Mutating a nanobody against a Neomicrococcus methyltransferase

The site posed a problem of mixed chemistry: charged side chains, small nonpolar patches and exposed backbone lay close together across helices and loops, and a binder had to suit them all at once. The target was the methylated-DNA-[protein]-cysteine S-methyltransferase of Neomicrococcus, and the binder was a 118-residue nanobody. All structures and binding effects here were predicted, and experiments might show otherwise.

Target sequence: MNALMIITEPLFNEPFHMVLDSSDRAVLASGFGSLEELIARMPSAHQQLPQVDEAAEAPERAWIQDYAAGNLEALNRFTVRQSGTEFSQQCWKTLRSIAPGEPLTYSQFAAEAGRPAAVRAAASTCARNLVALVVPCHRVVRTDGSAGNYLFGTELKEKILRFEATNA

Starting nanobody: QVQLVESGGGLVQAGGSLRLSCAASRSISSFWYMGWYRQAPGKQRELVADILGGRTTNYADSVKGRFTIARDNAKNTAYLQMNSLKPEDTAVYYCNANRFGINSEALWGQGTQVTVSS

The predicted pose of the binder on its target:
């Protein structure tokens, strides 16, 4: 990996940033608001790489735009890579299997990830997810139906959930 | 099998009020999403109001300040209070609810007619 390729697109009235590996175009991180804060959450080795703005015609920009237009399955087009334990990897894979408009409770998520008794550990993997939206930790909610915590704020999580429910 | 049953529709004069109710036939799971949609003749179905987790509400611009959605989580029932009704509110109103879980399908009621005369 020689550089971090940076995409920024408007989404939900926020800047949405995506950080790609220059060599294979896997998504390493994504998030709303500050690019500097997103980069700061990545492994330190990644933070030292050159940052290069991606071309306007990059297919990943179009996929973000497709999602914004209501083509909710566009998120499945991305290749993702993030470091973690075997359980974290299973949880992040499980997150990507949650259909838009069909969120799980944290207990259902832990069970789907193969460890029904490990609800707190599964919730922690949601909090450590570096690849917001594409690895859809926003699709896990509390048993009372409230959105719960979200790194980018509860209001944004609710906006995304509503968007996905109405555009499914 | 869970079904949604709407009630409270009818004919009302402009400026009047109606309260719609939507109840699930069984309370076997909590709904994370309940909403009201409407469809006037010749128009696409549109969102009127929805509620997440029983607390966070959203309204179409055309009904803000006039309509109020509420939810009784213990009864799995959503309510739509419609005040200051206008002839353009005339439509079939549909209740929608979504449950948690893999392959959960959205639930829809059969609709209730609201007619606002001038």
């Amino acid at each position: 990996m020689n550089a971090l390729m940076i995409i920024t697109e408007p989404l939900f009235n926020e800047p949405f940033h995506m950080v790609l590996d220059s060599s294979d175009r896997a998504v390493l991180a994504s998030g709303f608001g500050s690019l500097e804060e997103l980069i700061a959450r990545m492994p330190s080795a990644h933070q030292q790489l050159p940052q290069v703005d991606e071309a306007a015609e990059a297919p990943e920009r179009a996929w973000i735009q497709d999602y914004a237009a209501g083509n909710l399955e566009a998120l499945n087009r991305f290749t993702v890579r993030q470091s973690g334990t075997e359980f974290s990897q299973q949880c992040w894979k499980t997150l990507r299997s949650i259909a838009p408009g069909e969120p799980l409770t944290y207990s259902q998520f832990a069970a789907e990830a193969g460890r029904p008794a490990a609800v707190r550990a599964a919730a922690s993997t949601c909090a450590r997810n570096l690849v917001a939206l594409v690895v859809p930790c926003h699709r896990v909610v509390r048993t009372d139906g409230s959105a719960g915590n979200y790194l980018f704020g509860t209001e944004l999580k609710e906006k995304i959930l509503r968007f996905e429910a109405t555009n499914a | 099998q869970v079904q949604l049953v709407e009630s409270g529709g009818g004919l009302v004069q402009a400026g009047g009020s109606l309260r719609l109710s939507c109840a699930a036939s069984r309370s076997i799971s909590s709904f994370w999403y309940m909403g009201w949609y409407r469809q006037a003749p010749g128009k696409q179905r549109e969102l009127v109001a929805d509620i997440l987790g029983g607390r966070t509400t959203n309204y179409a611009d055309s009904v803000k300040g006039r309509f109020t959605i509420a939810r009784d989580n213990a009864k799995n029932t959503a309510y739509l209070q419609m005040n200051s009704l206008k002839p353009e509110d005339t439509a079939v109103y549909y209740c929608n609810a979504n449950r948690f879980g893999i392959n959960s399908e959205a639930l829809w009621g059969q609709g209730t007619q609201v007619t606002v005369s001038s």

Numbering ran sequentially along each chain, without an antibody scheme. Each round mutated the template, meaning the best design so far, and was judged against it.

Round 1 tested D50Y in CDR2, where the aspartate lay against target R162 and formed a salt bridge with it. The predicted effect on binding was a large reduction. The variant had no reliable pose, so its contacts could not be read. Tyrosine removed the negative charge and added bulk, and either could have disturbed the pairing.

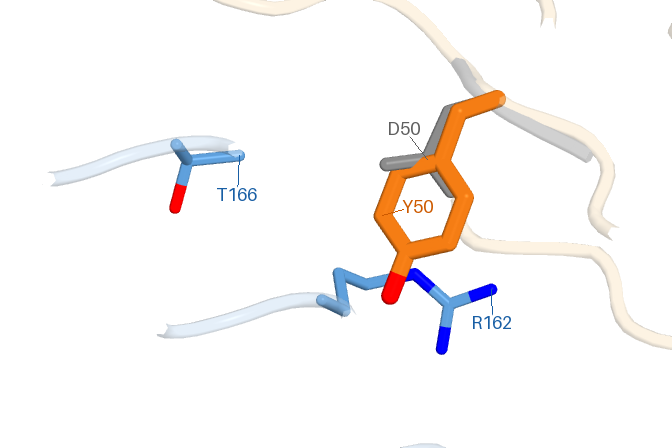
D50Y laid onto the earlier pose near target R162 and T166, with the old side chain gray, the new one orange and target residues blue. In every panel, a dashed line is a polar contact in that particular model; the description keeps to bonds found in a majority of the models.

Round 2 tested T56S in CDR2. The threonine rested on target E158 and hydrogen-bonded to it, while its backbone bonded to target R162. The variant behaved as a greatly improved binder in the prediction and became the template. Serine kept those hydrogen bonds and added one to R162, though it no longer packed against E158. Losing the methyl group probably let the hydroxyl settle between the two charged residues.

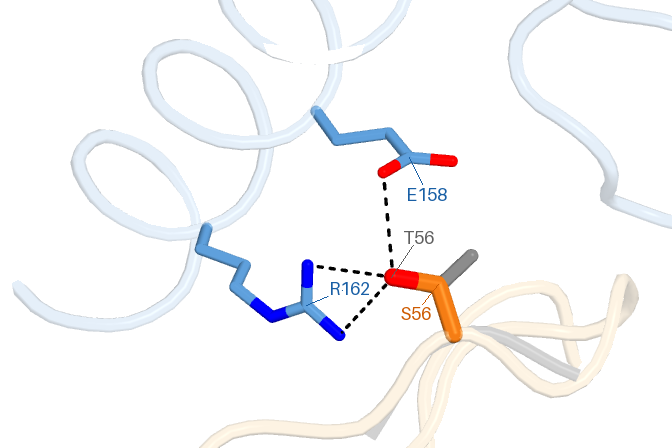
T56S with target E158 and R162.

Round 3 tested D50E, lengthening the acid that paired with target R162. The computed verdict was much weaker binding, and no dependable pose emerged. Since the charge was preserved, the salt bridge seemed to need the shorter reach of aspartate.

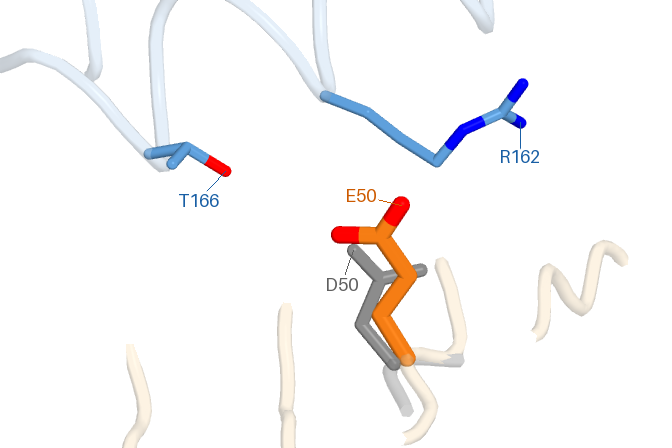
D50E with target R162 and T166.

Round 4 brought I102R in CDR3, where isoleucine leaned on target E112. This mutation improved predicted binding and was carried forward. Arginine formed a salt bridge with E112, packed against it and target S97, and hydrogen-bonded to the side chain and backbone of S97. A long, positive hydrogen-bond donor presumably suited this polar, acidic patch better than a hydrocarbon did.

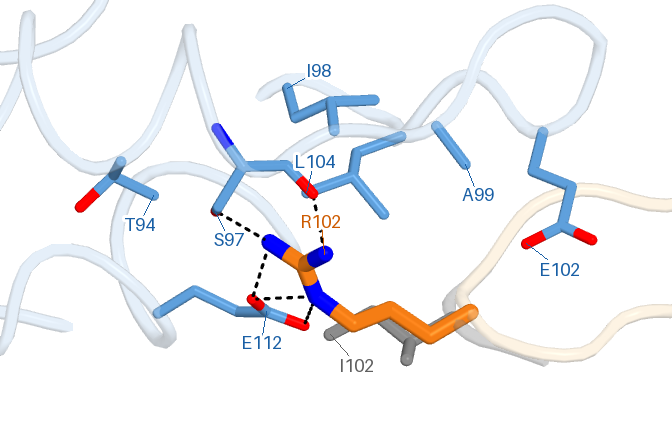
I102R among target residues including S97, L104 and E112.

Round 5 tested G54L in CDR2, where glycine only grazed the target loop at D144, G145 and S146. Bearing leucine, the binder was predicted to bind less strongly, and the template stood. The new side chain merely brushed D144, perhaps leaving a nonpolar group in polar surroundings with nothing gained in return.

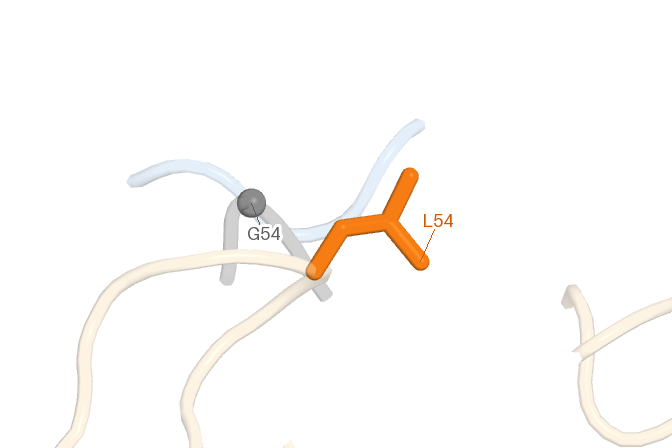
G54L, with the old binder laid onto the new pose and no target residue close enough to draw.

Round 6 tested G54D at the same lightly touching glycine. The short version was much worse predicted binding, with no trustworthy pose. Repulsion from target D144 or E158 was a plausible cause, though there were no contacts to confirm it.

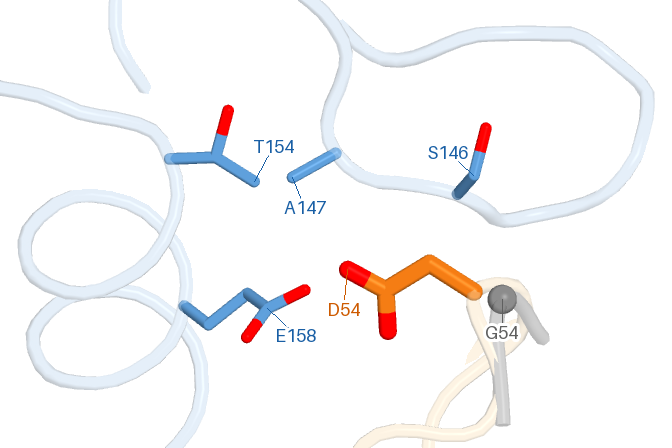
G54D laid onto the earlier pose, near target S146, A147, T154 and E158.

Round 7 combined S30D/R102W. S30 in CDR1 skimmed target T143, while R102 engaged target S97 and E112. The modelled effect on binding was a large reduction. D30 made no lasting contact. W102 packed on target L104 and E112 and hydrogen-bonded to E112, but the salt bridge and the bonds to S97 were gone. That loss was a likely contributor, although the two mutations were not tested apart.

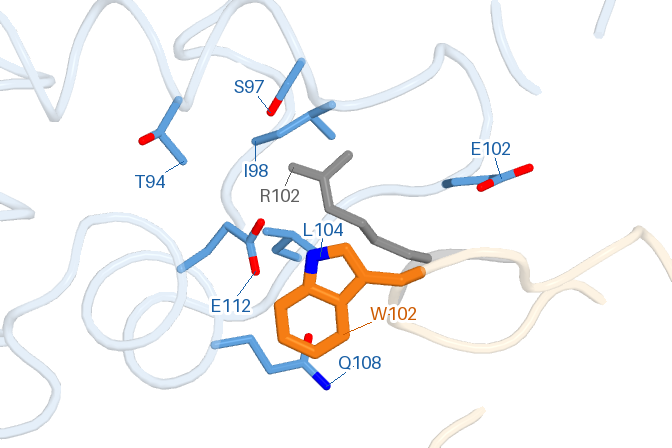
R102W among target residues including S97, L104 and E112.

Round 8 tested S104N in CDR3, where serine just reached target E102. The variant behaved as a binder about equivalent to the template in the prediction and was not kept. Asparagine touched E102 just as lightly, suggesting that this position contributed little.

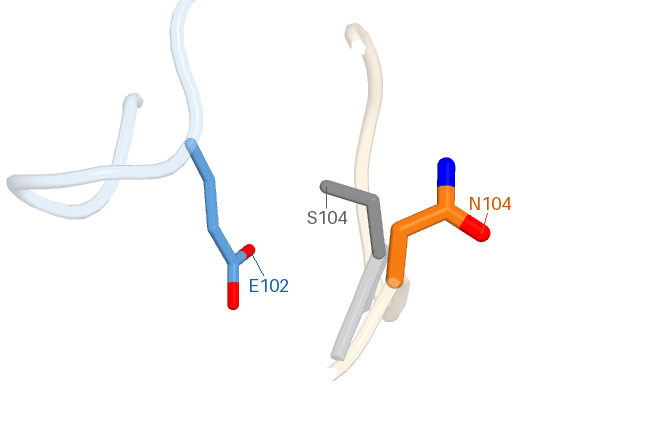
S104N beside target E102.

Round 9 tested F100I in CDR3, whose ring lay on target T105, V141, T143 and G145. The predicted verdict was improved binding, and isoleucine entered the template. It kept T105 and V141, gave up T143 and G145, and picked up target L104, while binder W32 now reached G145. The smaller, branched side chain may have fitted this patch more snugly and made room for the tryptophan.

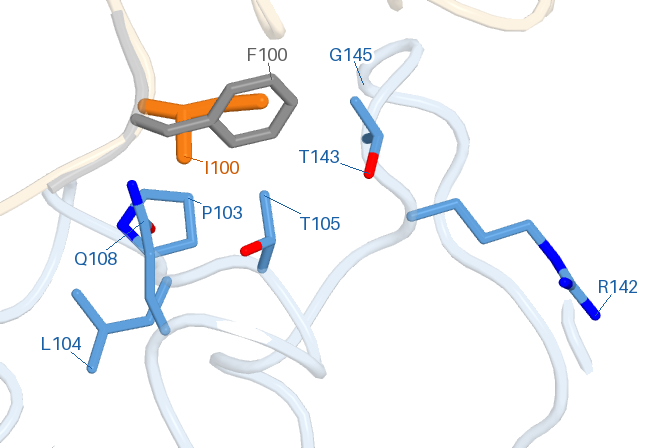
F100I among target residues including L104, T105, T143 and G145.

Round 10 brought S29A in CDR1, where serine brushed target T143 and D144. This mutation left predicted binding about the same and was set aside. Alanine held no steady contact, so the serine's hydroxyl had apparently mattered little.

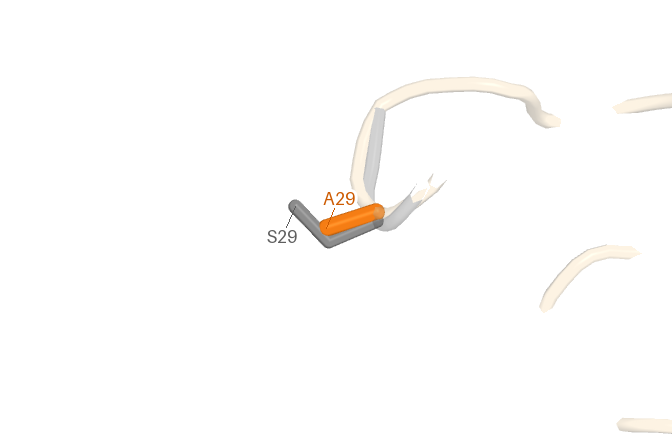
S29A, with no target residue close enough to draw.

Round 11 tested S29D at that same serine near target T143 and D144. Bearing aspartate, the binder was expected to bind with roughly unchanged strength, and serine stayed. D29 also made no persistent contact and probably sat too far out for its charge to count.

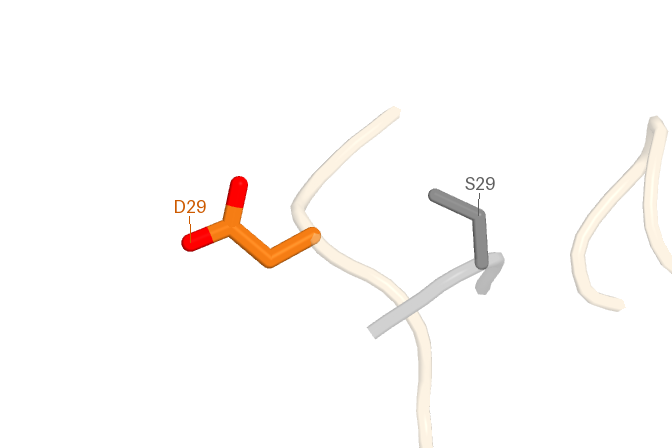
S29D, with the old binder laid onto the new pose and no target residue close enough to draw.

Round 12 combined T57V/G101A. T57 in CDR2 grazed target R162, and G101 in CDR3 formed a backbone-to-backbone hydrogen bond with target P103. In short, predicted binding was worse. V57 still grazed R162, but A101 lost the bond and only skimmed target E102 and P103. Binder R102 gained packing on target L104, while binder I100 lost target V141. CDR3 appeared to have shifted, though this round alone could not assign blame.

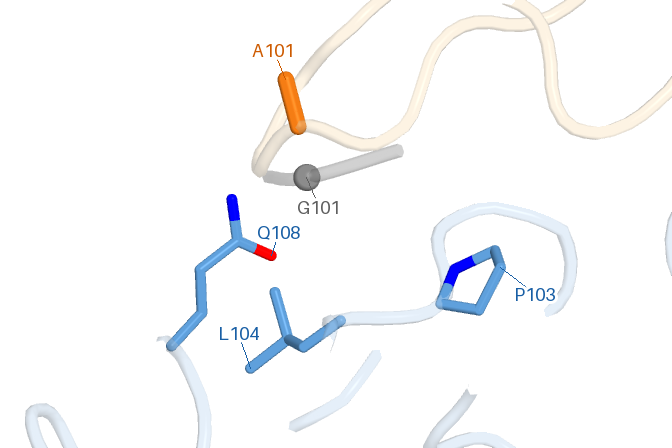
G101A of the paired mutations, with target P103, L104 and Q108.

Round 13 tested G101A alone, at the glycine bonded to the backbone of target P103. The predicted effect was a large reduction in binding. Again the bond vanished, alanine only skimmed target E102 and P103, and binder R102 reached target L104. Even a methyl group seemed to prevent the close approach or backbone shape that the bond required. The contacts did not explain why the loss was milder with T57V present.

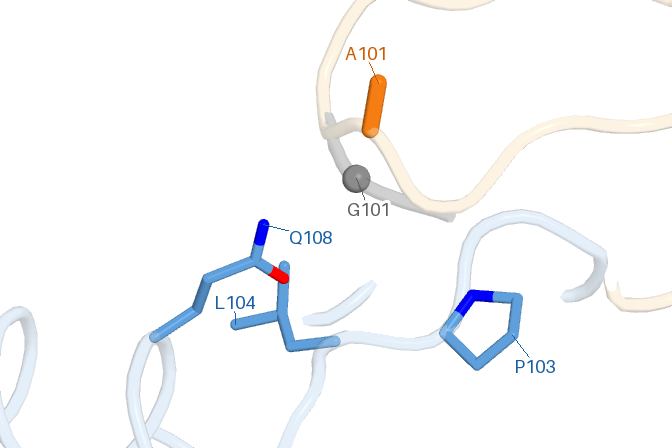
G101A with target P103, L104 and Q108.

Round 14 tested L52I in CDR2, where leucine packed against target E158 and R162. The variant was modelled as roughly the template's equal and was not adopted. Isoleucine kept both contacts, and binder S56 regained packing on E158. Either isomer could apparently cover the hydrocarbon stems of these charged residues.

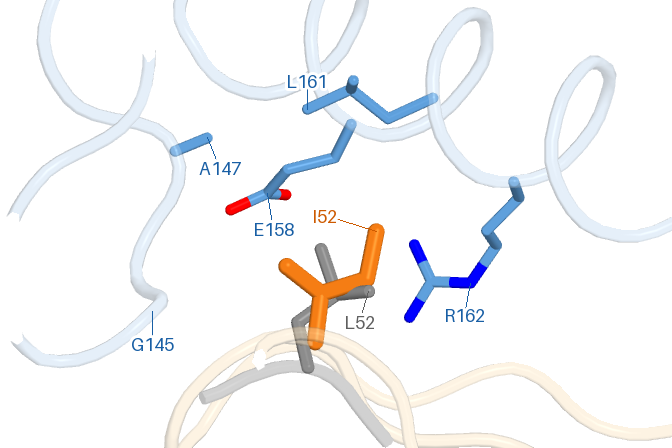
L52I with target residues including E158, L161 and R162.

Round 15 tested D50A, trimming the salt-bridge partner of target R162. The computed verdict was sharply reduced binding. Alanine hardly reached R162, and binder S56 lost both its side-chain and backbone bonds to that arginine. Binder L52 gained target L161, which did not compensate. With tyrosine and glutamate also disfavored, the inference was that aspartate held R162 in position for the rest of CDR2.

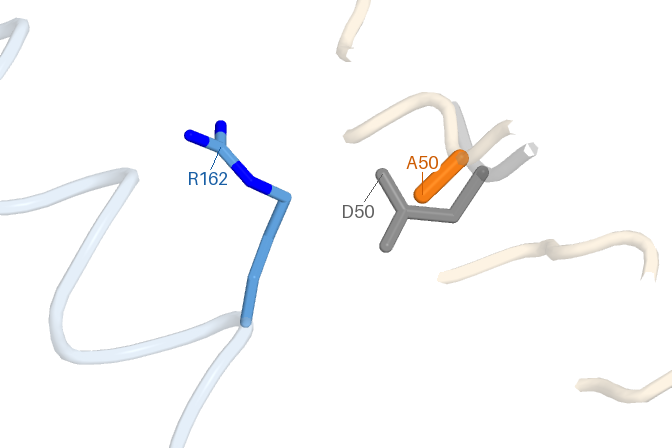
D50A beside target R162.

Round 16 combined G54Q/N98R. G54 lay lightly against target D144, G145 and S146, and N98 in CDR3 brushed target G101 and A165. The pair improved predicted binding, and both were carried forward. Q54 packed on D144 and hydrogen-bonded to its backbone, R98 did likewise with A165, and binder L52 gained target L161. Long polar side chains seemed able to reach backbone groups that the shorter residues had missed, but neither mutation could be credited alone.

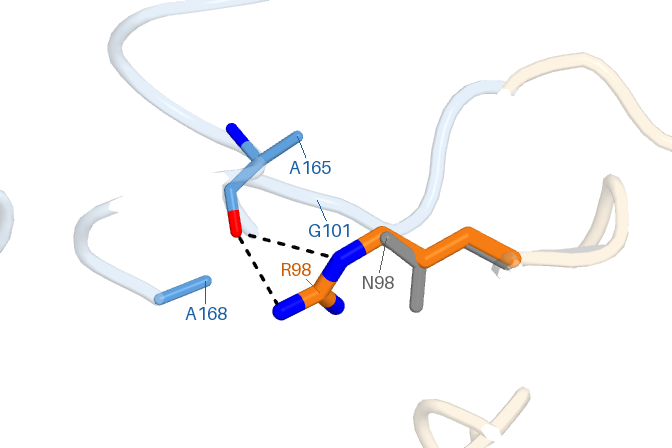
N98R with target G101, A165 and A168.

Round 17 tested L52V, where leucine now covered target E158, L161 and R162. Bearing valine, the binder had about the same predicted strength, and leucine stayed. Valine kept these contacts, and binder S56 again packed on E158. The position appeared tolerant of branched aliphatic residues of differing size.

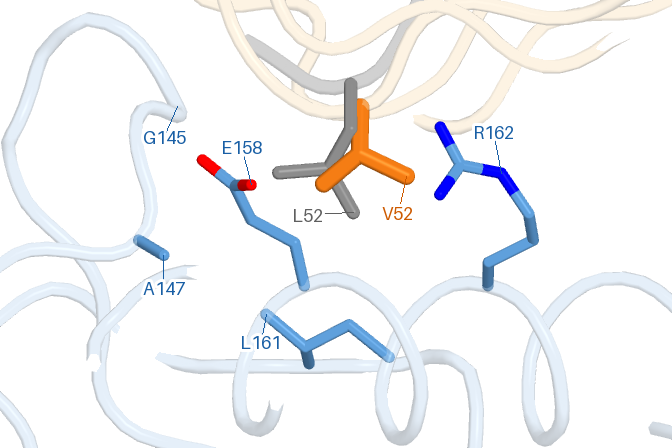
L52V with target residues including E158, L161 and R162.

Round 18 tested Q54R, where glutamine packed on target D144 and bonded to its backbone. The short version was no clear predicted change, so the template stood. Arginine lost the bond and only grazed D144, forming no salt bridge. Either the bond was worth little or a favorable charge offset its loss.

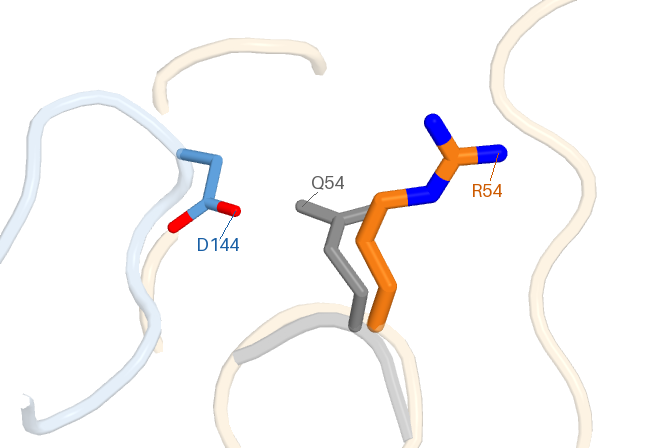
Q54R beside target D144.

The best design overall was the round 16 template, G54Q/T56S/N98R/F100I/I102R. Its predicted binding was far better than the start's, and its interface was modelled with confidence.

Final nanobody: QVQLVESGGGLVQAGGSLRLSCAASRSISSFWYMGWYRQAPGKQRELVADILGQRSTNYADSVKGRFTIARDNAKNTAYLQMNSLKPEDTAVYYCNARRIGRNSEALWGQGTQVTVSS

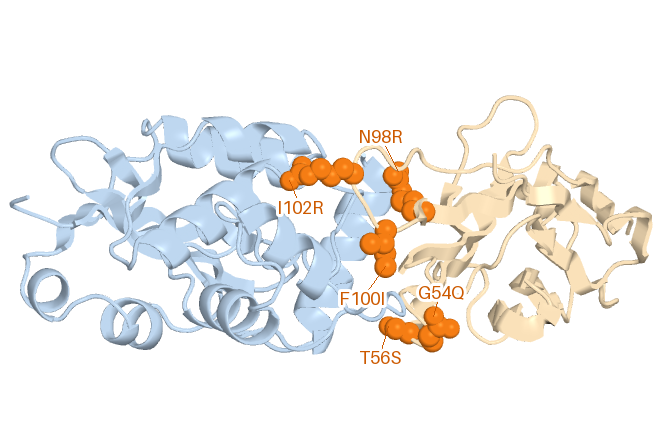
The final complex, with the target pale blue, the binder pale orange and side chains that differ from the start as orange spheres.

The predictions favored a CDR2 built around target R162, with aspartate at binder position 50 for the salt bridge, serine at 56 bonding to both E158 and R162, and leucine, isoleucine or valine at 52. In CDR3 they favored isoleucine at 100 against target L104, T105 and V141, glycine at 101 for the backbone bond to target P103, and arginine at 102 for target S97 and E112. A long polar residue at binder 54 and arginine at 98 were favored together. Binder W32, Y33, N58 and N103 also held contacts but were never varied, while positions 29 and 104 were indifferent to the changes tried.

The changes to avoid, by these predictions, were altering the length or charge of binder D50, adding a side chain at 101, placing leucine or especially aspartate at 54, and probably giving up the positive charge at 102.